# Reworking a nanobody against a TilS substrate-binding domain

The target is a TilS substrate-binding domain-containing protein from Intrasporangiaceae, and this sequence may be just one domain of it.

Target: APAVRGRVWRRLLVAGGAPAGQLSARHTDACDRLVTDWHGQGPVHVPGPCLVRRREGRVHIEPHPRVE

Starting nanobody: QVQLVESGGGLVQTGDSLRLSCAASGRTFGIVTMGWFRQAPGKERELVAAISWSDGTTYYADFAKGRFTISRDNAKNMLYLRMSSLKPEDTAVYYCAASTVIDPKNIANKDTYWGQGTQVTVSS

The predicted pose of the binder on its target:
């Protein structure tokens, strides 16, 4: 169910370093679409030090890449 | 960066039990899965068990099911592997692993963090 998956995403994002108080359904829905509605889209930006990306068939919670 | 330090290895006899520990320290944003791998001499490193750090979902290799239990203590940042009914073929260096992948089945990847390993030797 979407509400259950949203709570799972919230826990994942917090475990990865996201500030819980800044997370909203917009963030968790976008992350969920990397699994449920994949179109090759780019990384999902969420509050905190990380972004969420699907690459090589795997979903990662990654630190922001360095800009060079 | 995360630092992973394994302990609890040693020499034991067939049929014995042993508990491995891994202390995680430091700060690594994005680390959401942890697990145990092992490598016997001349063999490739292989997954033993993995666990989601967010909700405790586990995954076990077939050889580990029924004999090994992975667990965690979030308050202490500790990962454990309880091994029972040990056999000589379990002899290996056991490595603690940490990863940014969300699915424990896929913990091994090019970005995985590894400890230095702890030797487990099971004599006949």
């Amino acid at each position: 169910a979407p509400a259950v998956r949203g709570r799972v995403w919230r826990r994942l994002l917090v475990a990865g370093g996201a500030p819980a108080g800044q997370l909203s359904a917009r963030h968790t829905d976008a992350c969920d679409r990397l699994v449920t509605d994949w179109h090759g889209q780019g990384p999902v930006h969420v509050p905190g030090p990380c972004l969420v990306r699907r690459r090589e068939g795997r979903v990662h919670i990654e630190p922001h890449p360095r800009v060079e | 960066q995360v630092q992973l330090v394994e302990s609890g290895g040693g020499l034991v006899q067939t049929g014995d039990s042993l508990r491995l520990s891994c202390a995680a320290s430091g700060r690594t944003f994005g680390i959401v899965t942890m697990g145990w791998f092992r490598q016997a001499p001349g063999k490739e490193r292989e997954l033993v068990a993995a666990i989601s750090w967010s909700d405790g979902t586990t995954y076990y290799a077939d050889f580990a099911k029924g004999r090994f239990t992975i667990s965690r203590d979030n308050a202490k940042n500790m990962l454990y592997l309880r091994m029972s009914s040990l056999k000589p073929e379990d002899t290996a260096v056991y490595y603690c692993a940490a990863s940014t992948v969300i699915d424990p089945k896929n913990i091994a990847n090019k970005d995985t963090y590894w400890g230095q390993g702890t030797q487990v030797t099971v004599s006949s």

Residues are numbered sequentially along each chain, not by an antibody scheme. Every structure and outcome here is a computed prediction, untested in the lab.

The nanobody starts with CDR3 along a target strand. Its Thr100 and Ile102 form backbone hydrogen bonds with the target's Ile61 and Val59, while Asp111 makes a salt bridge with the target's Arg55. On a target helix, CDR1's Val32 rests against Ala15, and CDR2's Ser54 against Arg11 and Leu12.

Each trial mutates the best design so far, called the parent. Mutations always belong to the nanobody.

## Trial 1: I31L and V101N

What do an isomer swap in CDR1 and an amide in CDR3 do?

Result: Computed binding drops sharply. In the parent, Ile31 only grazes the target's Ala15, while Val101 lies against its Arg58 and His60. The variant has no reliable placement. Losing valine, which suits extended backbones, may be the cause, but the mutations are not separated.

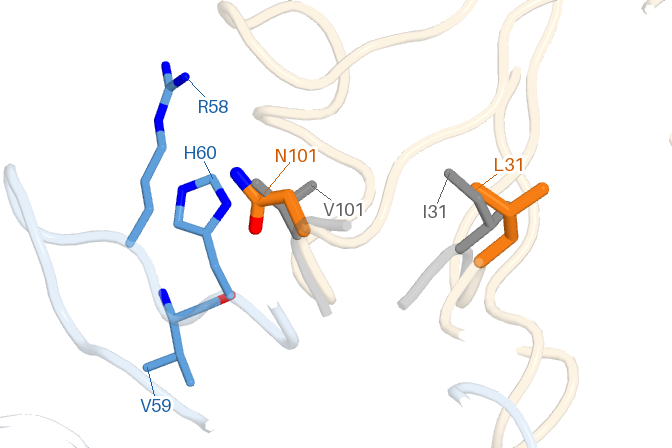
V101N and I31L near the target's Arg58, Val59 and His60, with old side chains gray, new ones orange and target residues blue. The close-ups each come from a single predicted structure, whose polar contacts are dashed; the text goes by what most predictions agree on, which may be fewer bonds.

## Trial 2: I31F

How does an aromatic ring fare at this CDR1 position?

Result: Predicted affinity rises, and I31F joins the parent. Ile31 skimmed the target's Ala15, and Phe31 makes no lasting contact, so the effect may be indirect.

In CDR3, Asp111 gains a salt bridge with the target's Arg58 and touches His60, while Ala108 loses its backbone hydrogen bond to Arg58. The nanobody's Lys110 trades one like-charged target neighbor, Arg55, for another, Arg58.

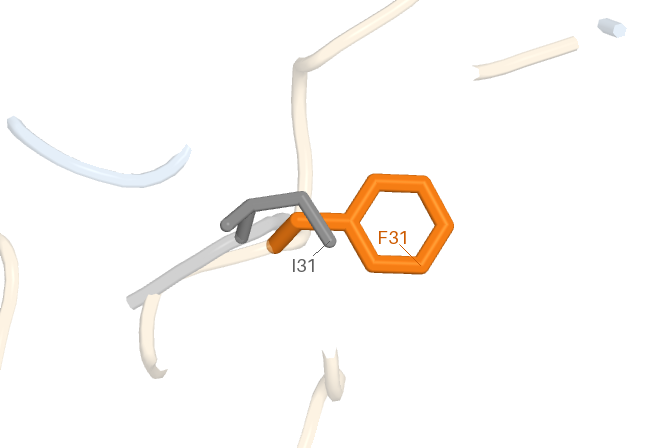
I31F, with no target residue close enough to draw.

## Trial 3: V32I and T100R

What follows from larger side chains in both CDR1 and CDR3?

Result: The variant scores far below the parent and cannot be placed with confidence. Val32 sits against the target's Ala15 and Ile61. Thr100 hydrogen-bonds to the target's His60, pairs backbones with Ile61 and touches Glu62. Either position may have little room to spare.

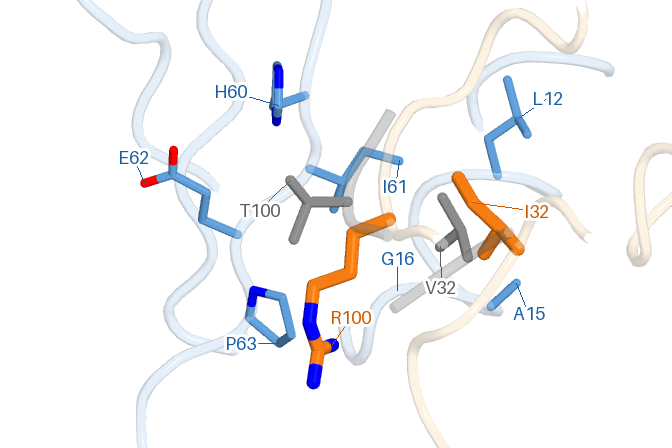
T100R and V32I with the target's Leu12, Ala15, Gly16 and His60 through Pro63.

## Trial 4: R27M

Can methionine stand in for a CDR1 arginine?

Result: This design is predicted to bind much more weakly. Arg27 lies against Glu68, the last residue of the target sequence. Methionine is long but uncharged, so an electrostatic attraction may be lost, though the model offers no dependable complex to inspect.

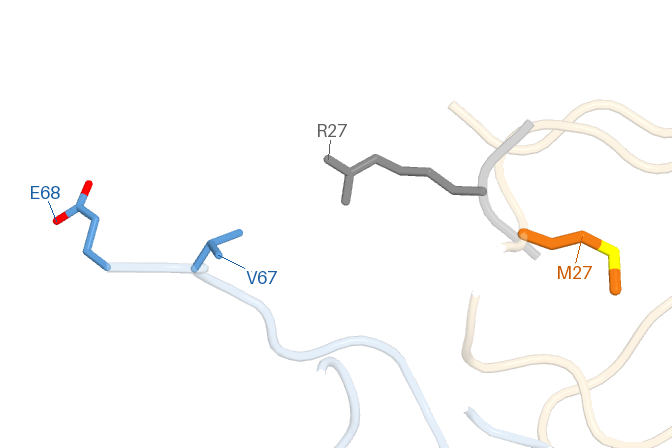
R27M beside the target's Val67 and Glu68.

## Trial 5: T100F and K110D

What about a ring and a charge reversal in CDR3?

Result: The pair comes out far behind in the prediction, with its docking unresolved. Phenylalanine lacks the hydroxyl that Thr100 offers the target's His60. Lys110 forms a salt bridge with the target's Glu56 but also sits near Arg58, so aspartate could swap one repulsion for another.

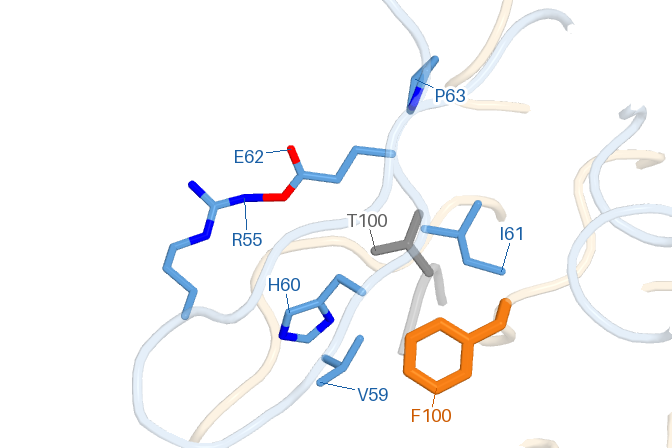
T100F with the target's Arg55 and Val59 through Pro63.

## Trial 6: R27S

How does a small polar residue do in place of Arg27?

Result: Predicted affinity falls steeply, and no trustworthy pose emerges. Serine has neither arginine's reach toward the target's Glu68 nor its charge. Since methionine fares similarly, length or polarity alone seems insufficient.

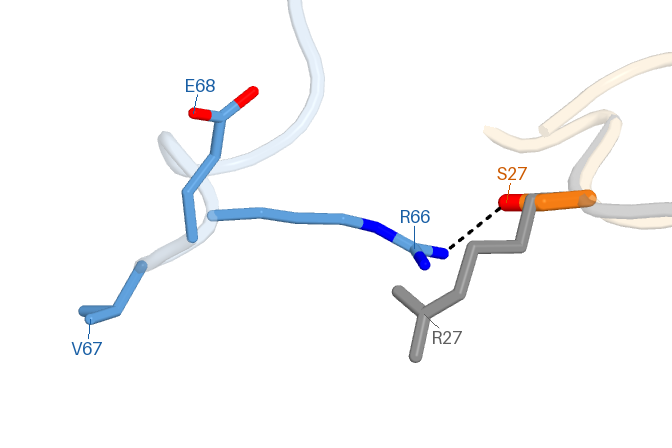
R27S near the target's Arg66, Val67 and Glu68.

## Trial 7: W53I and K110Q

What happens when CDR2 gives up a ring and CDR3 a charge?

Result: Computed binding is about unchanged, and the parent stays. Ile53 brushes the target's Ala15, just as Trp53 does. Gln110 only skims the target's Glu56 and Arg58, giving up both lysine's salt bridge and its like-charge encounter. Those effects may cancel.

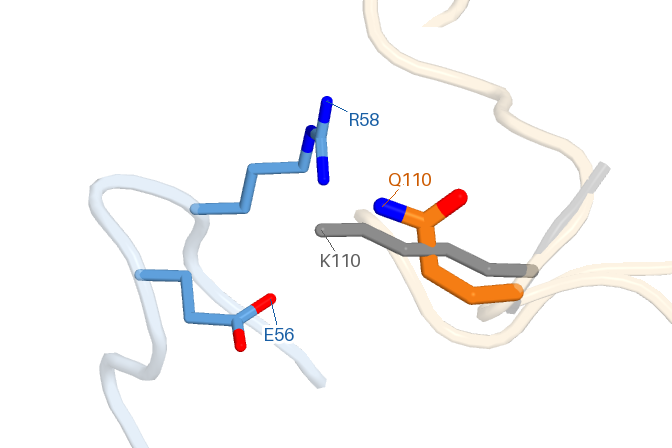
K110Q with the target's Glu56 and Arg58.

## Trial 8: F29L and D55G

What does trimming side chains in CDR1 and CDR2 do?

Result: The design scores below the parent. Phe29 rests on the target's Pro49 and Asp55 grazes its Arg11, but neither replacement holds a contact.

The nanobody shifts, bringing Phe31 onto the target's Pro63 and both Ser52 and Trp53 to Ala15. Gly30 loses its backbone hydrogen bond to the target's Gly16, and Val32 leaves Ala15 and Ile61. The new contacts apparently do not compensate.

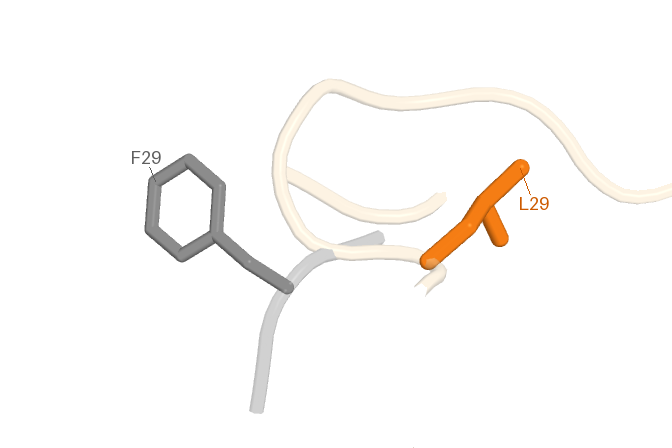
F29L, with no target residue near enough to draw.

## Trial 9: R27T and T100Q

How do neutral polar replacements fare in CDR1 and CDR3?

Result: Computed binding goes down a long way, leaving the pose uncertain. Arg27 meets the target's Glu68, and Thr100 its His60, Ile61 and Glu62. Glutamine can hydrogen-bond, but reaches farther than threonine. The earlier Arg27 substitutions suggest that R27T alone could explain the drop.

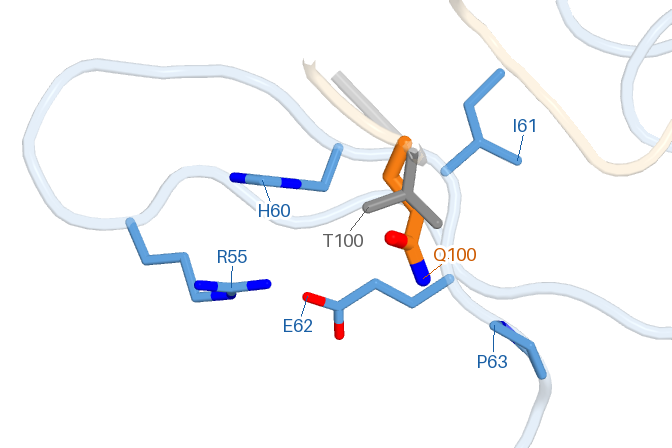
T100Q with the target's Arg55 and His60 through Pro63.

## Trial 10: D55W

What does tryptophan do in place of a CDR2 aspartate?

Result: The mutant lands far behind in the prediction and has no convincing placement. Asp55 has only slight contact with the target's Arg11, which hardly explains so large a loss. The ring may crowd the helix or disturb the CDR2 turn.

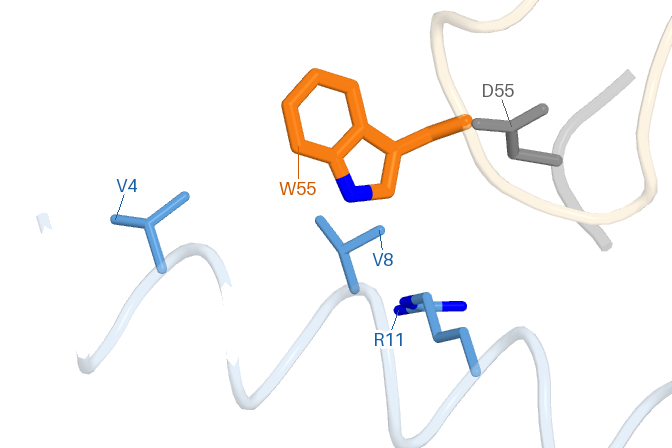
D55W with the target's Val4, Val8 and Arg11.

## Trial 11: F29W and W53Y

Are the aromatic residues of CDR1 and CDR2 interchangeable with other rings?

Result: Predicted affinity falls heavily, with no reliable complex. In the parent, Phe29 leans on the target's Pro49 and Trp53 just reaches Ala15. Position 53 accepted isoleucine in trial 7, so the bulkier Trp29 is a suspect, though tyrosine is not cleared.

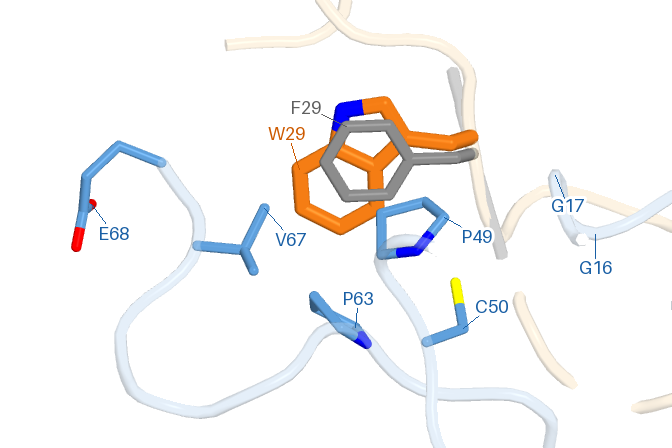
F29W among target residues including Gly16, Pro49, Cys50 and Pro63.

## Trial 12: V101Q

Can glutamine replace a CDR3 valine?

Result: The variant scores far below the parent, and its position is unresolved. Val101 nestles against the target's Arg58 and His60, between the nanobody residues that pair with the strand. Together with trial 1, this suggests a preference for a compact, branched, nonpolar side chain over an amide.

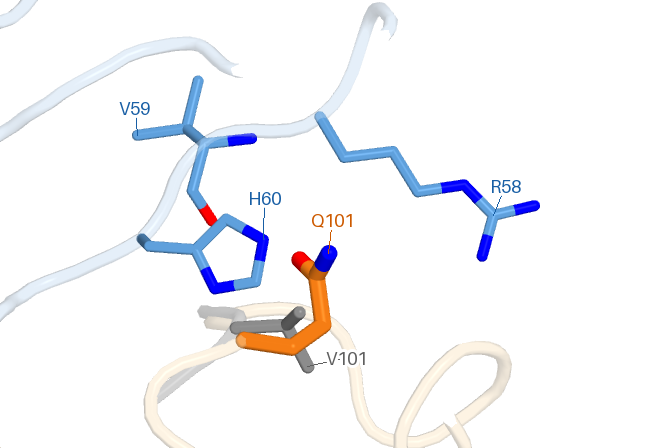
V101Q with the target's Arg58, Val59 and His60.

## Trial 13: N106E and K110P

What do an acid and a proline do later in CDR3?

Result: The design is predicted to bind more tightly and becomes the parent. Glu106 lies against the target's Arg58, as Asn106 did. Pro110 only grazes Arg58, dropping lysine's like-charge encounter there and its salt bridge with the target's Glu56. The nanobody's Asn109 now meets Arg58, while Asp111 lets go of Arg58 and His60.

A more negative loop may suit this arginine-bearing strand, and proline may stiffen it. Neither mutation can take the credit alone.

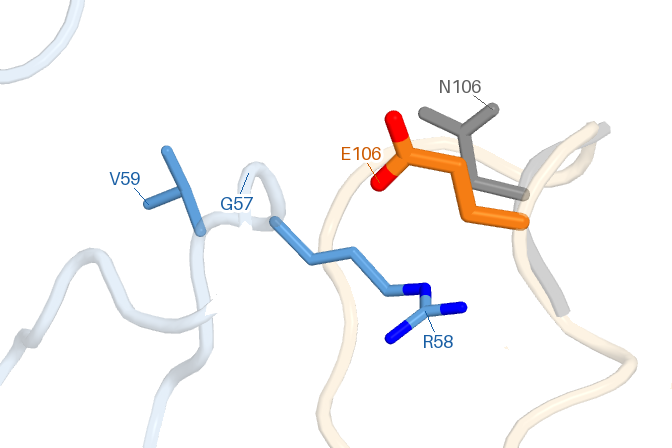
N106E with the target's Gly57, Arg58 and Val59.

## Trial 14: V32I and I102P

How does an extra carbon in CDR1 combine with another CDR3 proline?

Result: Computed binding plunges, and the model finds no settled pose. Val32 touches the target's Leu12, Ala15 and Ile61. Ile102 fits against the target's Trp9, Leu12, Val59 and Ile61, and pairs backbones with Val59. Proline has no backbone NH, so it could break that pairing, but V32I also appeared in trial 3's large drop.

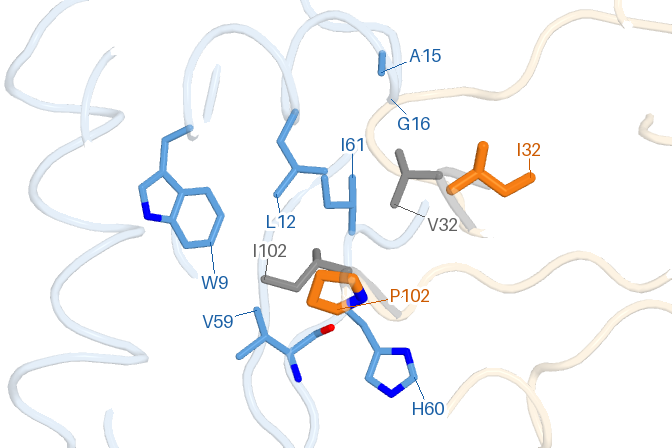
I102P and V32I with target residues including Trp9, Leu12, Val59 and Ile61.

## Trial 15: T100H and K105L

What comes of placing histidine and leucine in CDR3?

Result: This pair is predicted to bind far more weakly and cannot be docked reliably. Lys105 has no persistent target contact, whereas Thr100 hydrogen-bonds to the target's His60 and Ile61. A ring may be too big at position 100, although Thr100 is never replaced on its own.

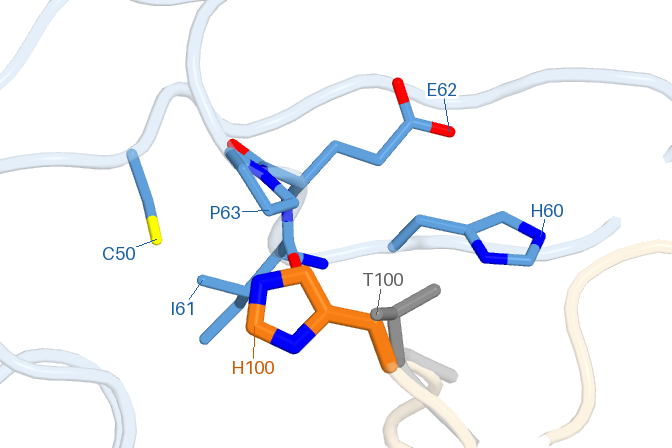
T100H with the target's Cys50 and His60 through Pro63.

## Trial 16: G30I and V32P

What happens when CDR1 swaps a glycine for isoleucine and gains a proline?

Result: The variant comes out ahead in the prediction, and both mutations carry forward. Gly30's backbone hydrogen bond to the target's Gly16 disappears, and Ile30 merely brushes Ala15. Pro32 keeps valine's contact with the target's Ile61, but not those with Leu12 and Ala15.

The nanobody's Trp53 now hydrogen-bonds to the backbone of Leu12 and settles against Ala15, while Phe29 moves from the target's Pro49 to Pro63. Thr100 loses its packing against Ile61, and Ile102 against Leu12. A stiffer, reshaped CDR1 may be letting Trp53 engage the helix.

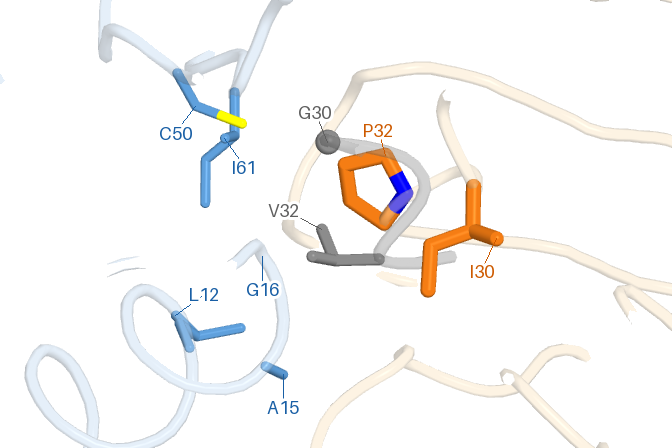
V32P and G30I with the target's Leu12, Ala15, Gly16, Cys50 and Ile61.

## Trial 17: I102E

How does glutamate fare in place of a CDR3 isoleucine?

Result: Predicted affinity falls dramatically, with no credible pose. Ile102 sits against the target's Trp9, Val59 and Ile61. Glutamate could still pair backbones with Val59, so the likelier cost is burying a charge in this hydrophobic patch.

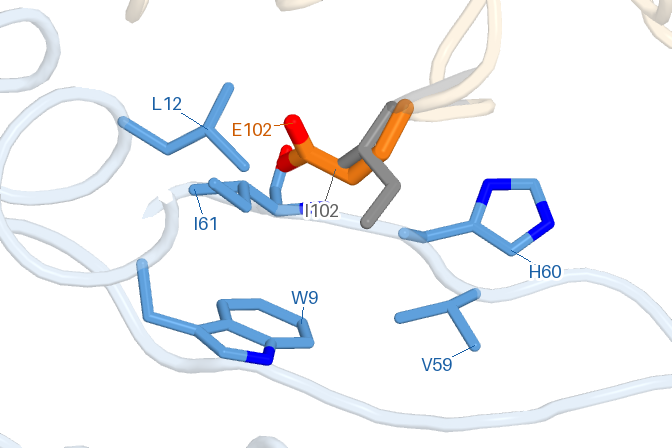
I102E with the target's Trp9, Leu12, Val59, His60 and Ile61.

## What this target wants

The best design comes from trial 16 and carries G30I, I31F, V32P, N106E and K110P. It scores far above the start, with a confidently predicted interface.

Final nanobody: QVQLVESGGGLVQTGDSLRLSCAASGRTFIFPTMGWFRQAPGKERELVAAISWSDGTTYYADFAKGRFTISRDNAKNMLYLRMSSLKPEDTAVYYCAASTVIDPKEIANPDTYWGQGTQVTVSS

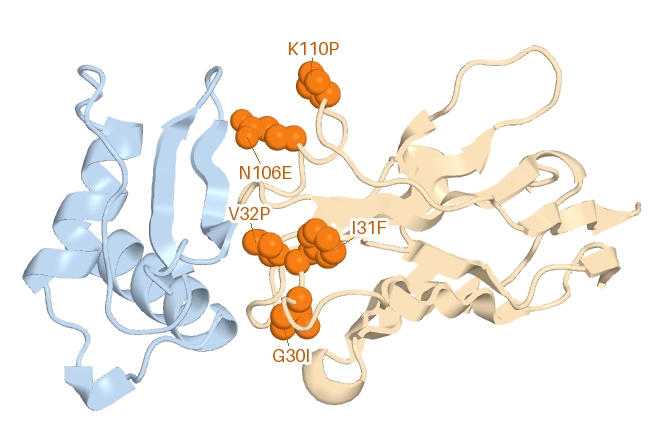
The final complex, with the target pale blue, the nanobody pale orange and side chains that differ from the start as orange spheres.

The predictions favor a CDR3 paired with the target's strand: small, polar Thr100 by His60, compact Val101 against Arg58 and His60, and hydrophobic Ile102 against Trp9, Val59 and Ile61. Farther along, they favor Glu106 with Pro110 near the target's Arg58, while Asp111 keeps its salt bridge to Arg55.

In CDR1 they favor Phe31 and the Ile30–Pro32 pair, with Phe29 against the target's Glu62 and Pro63. In that setting, CDR2's aromatic Trp53 and small Ser54 cover the helix.

The modelled outcomes argue against an amide at nanobody position 101, an acid at 102, tryptophan at 55 and replacing Arg27, even though it is not among the final contacts. Larger residues at 100 and isoleucine at 32 also look risky, but that evidence comes only from paired mutations.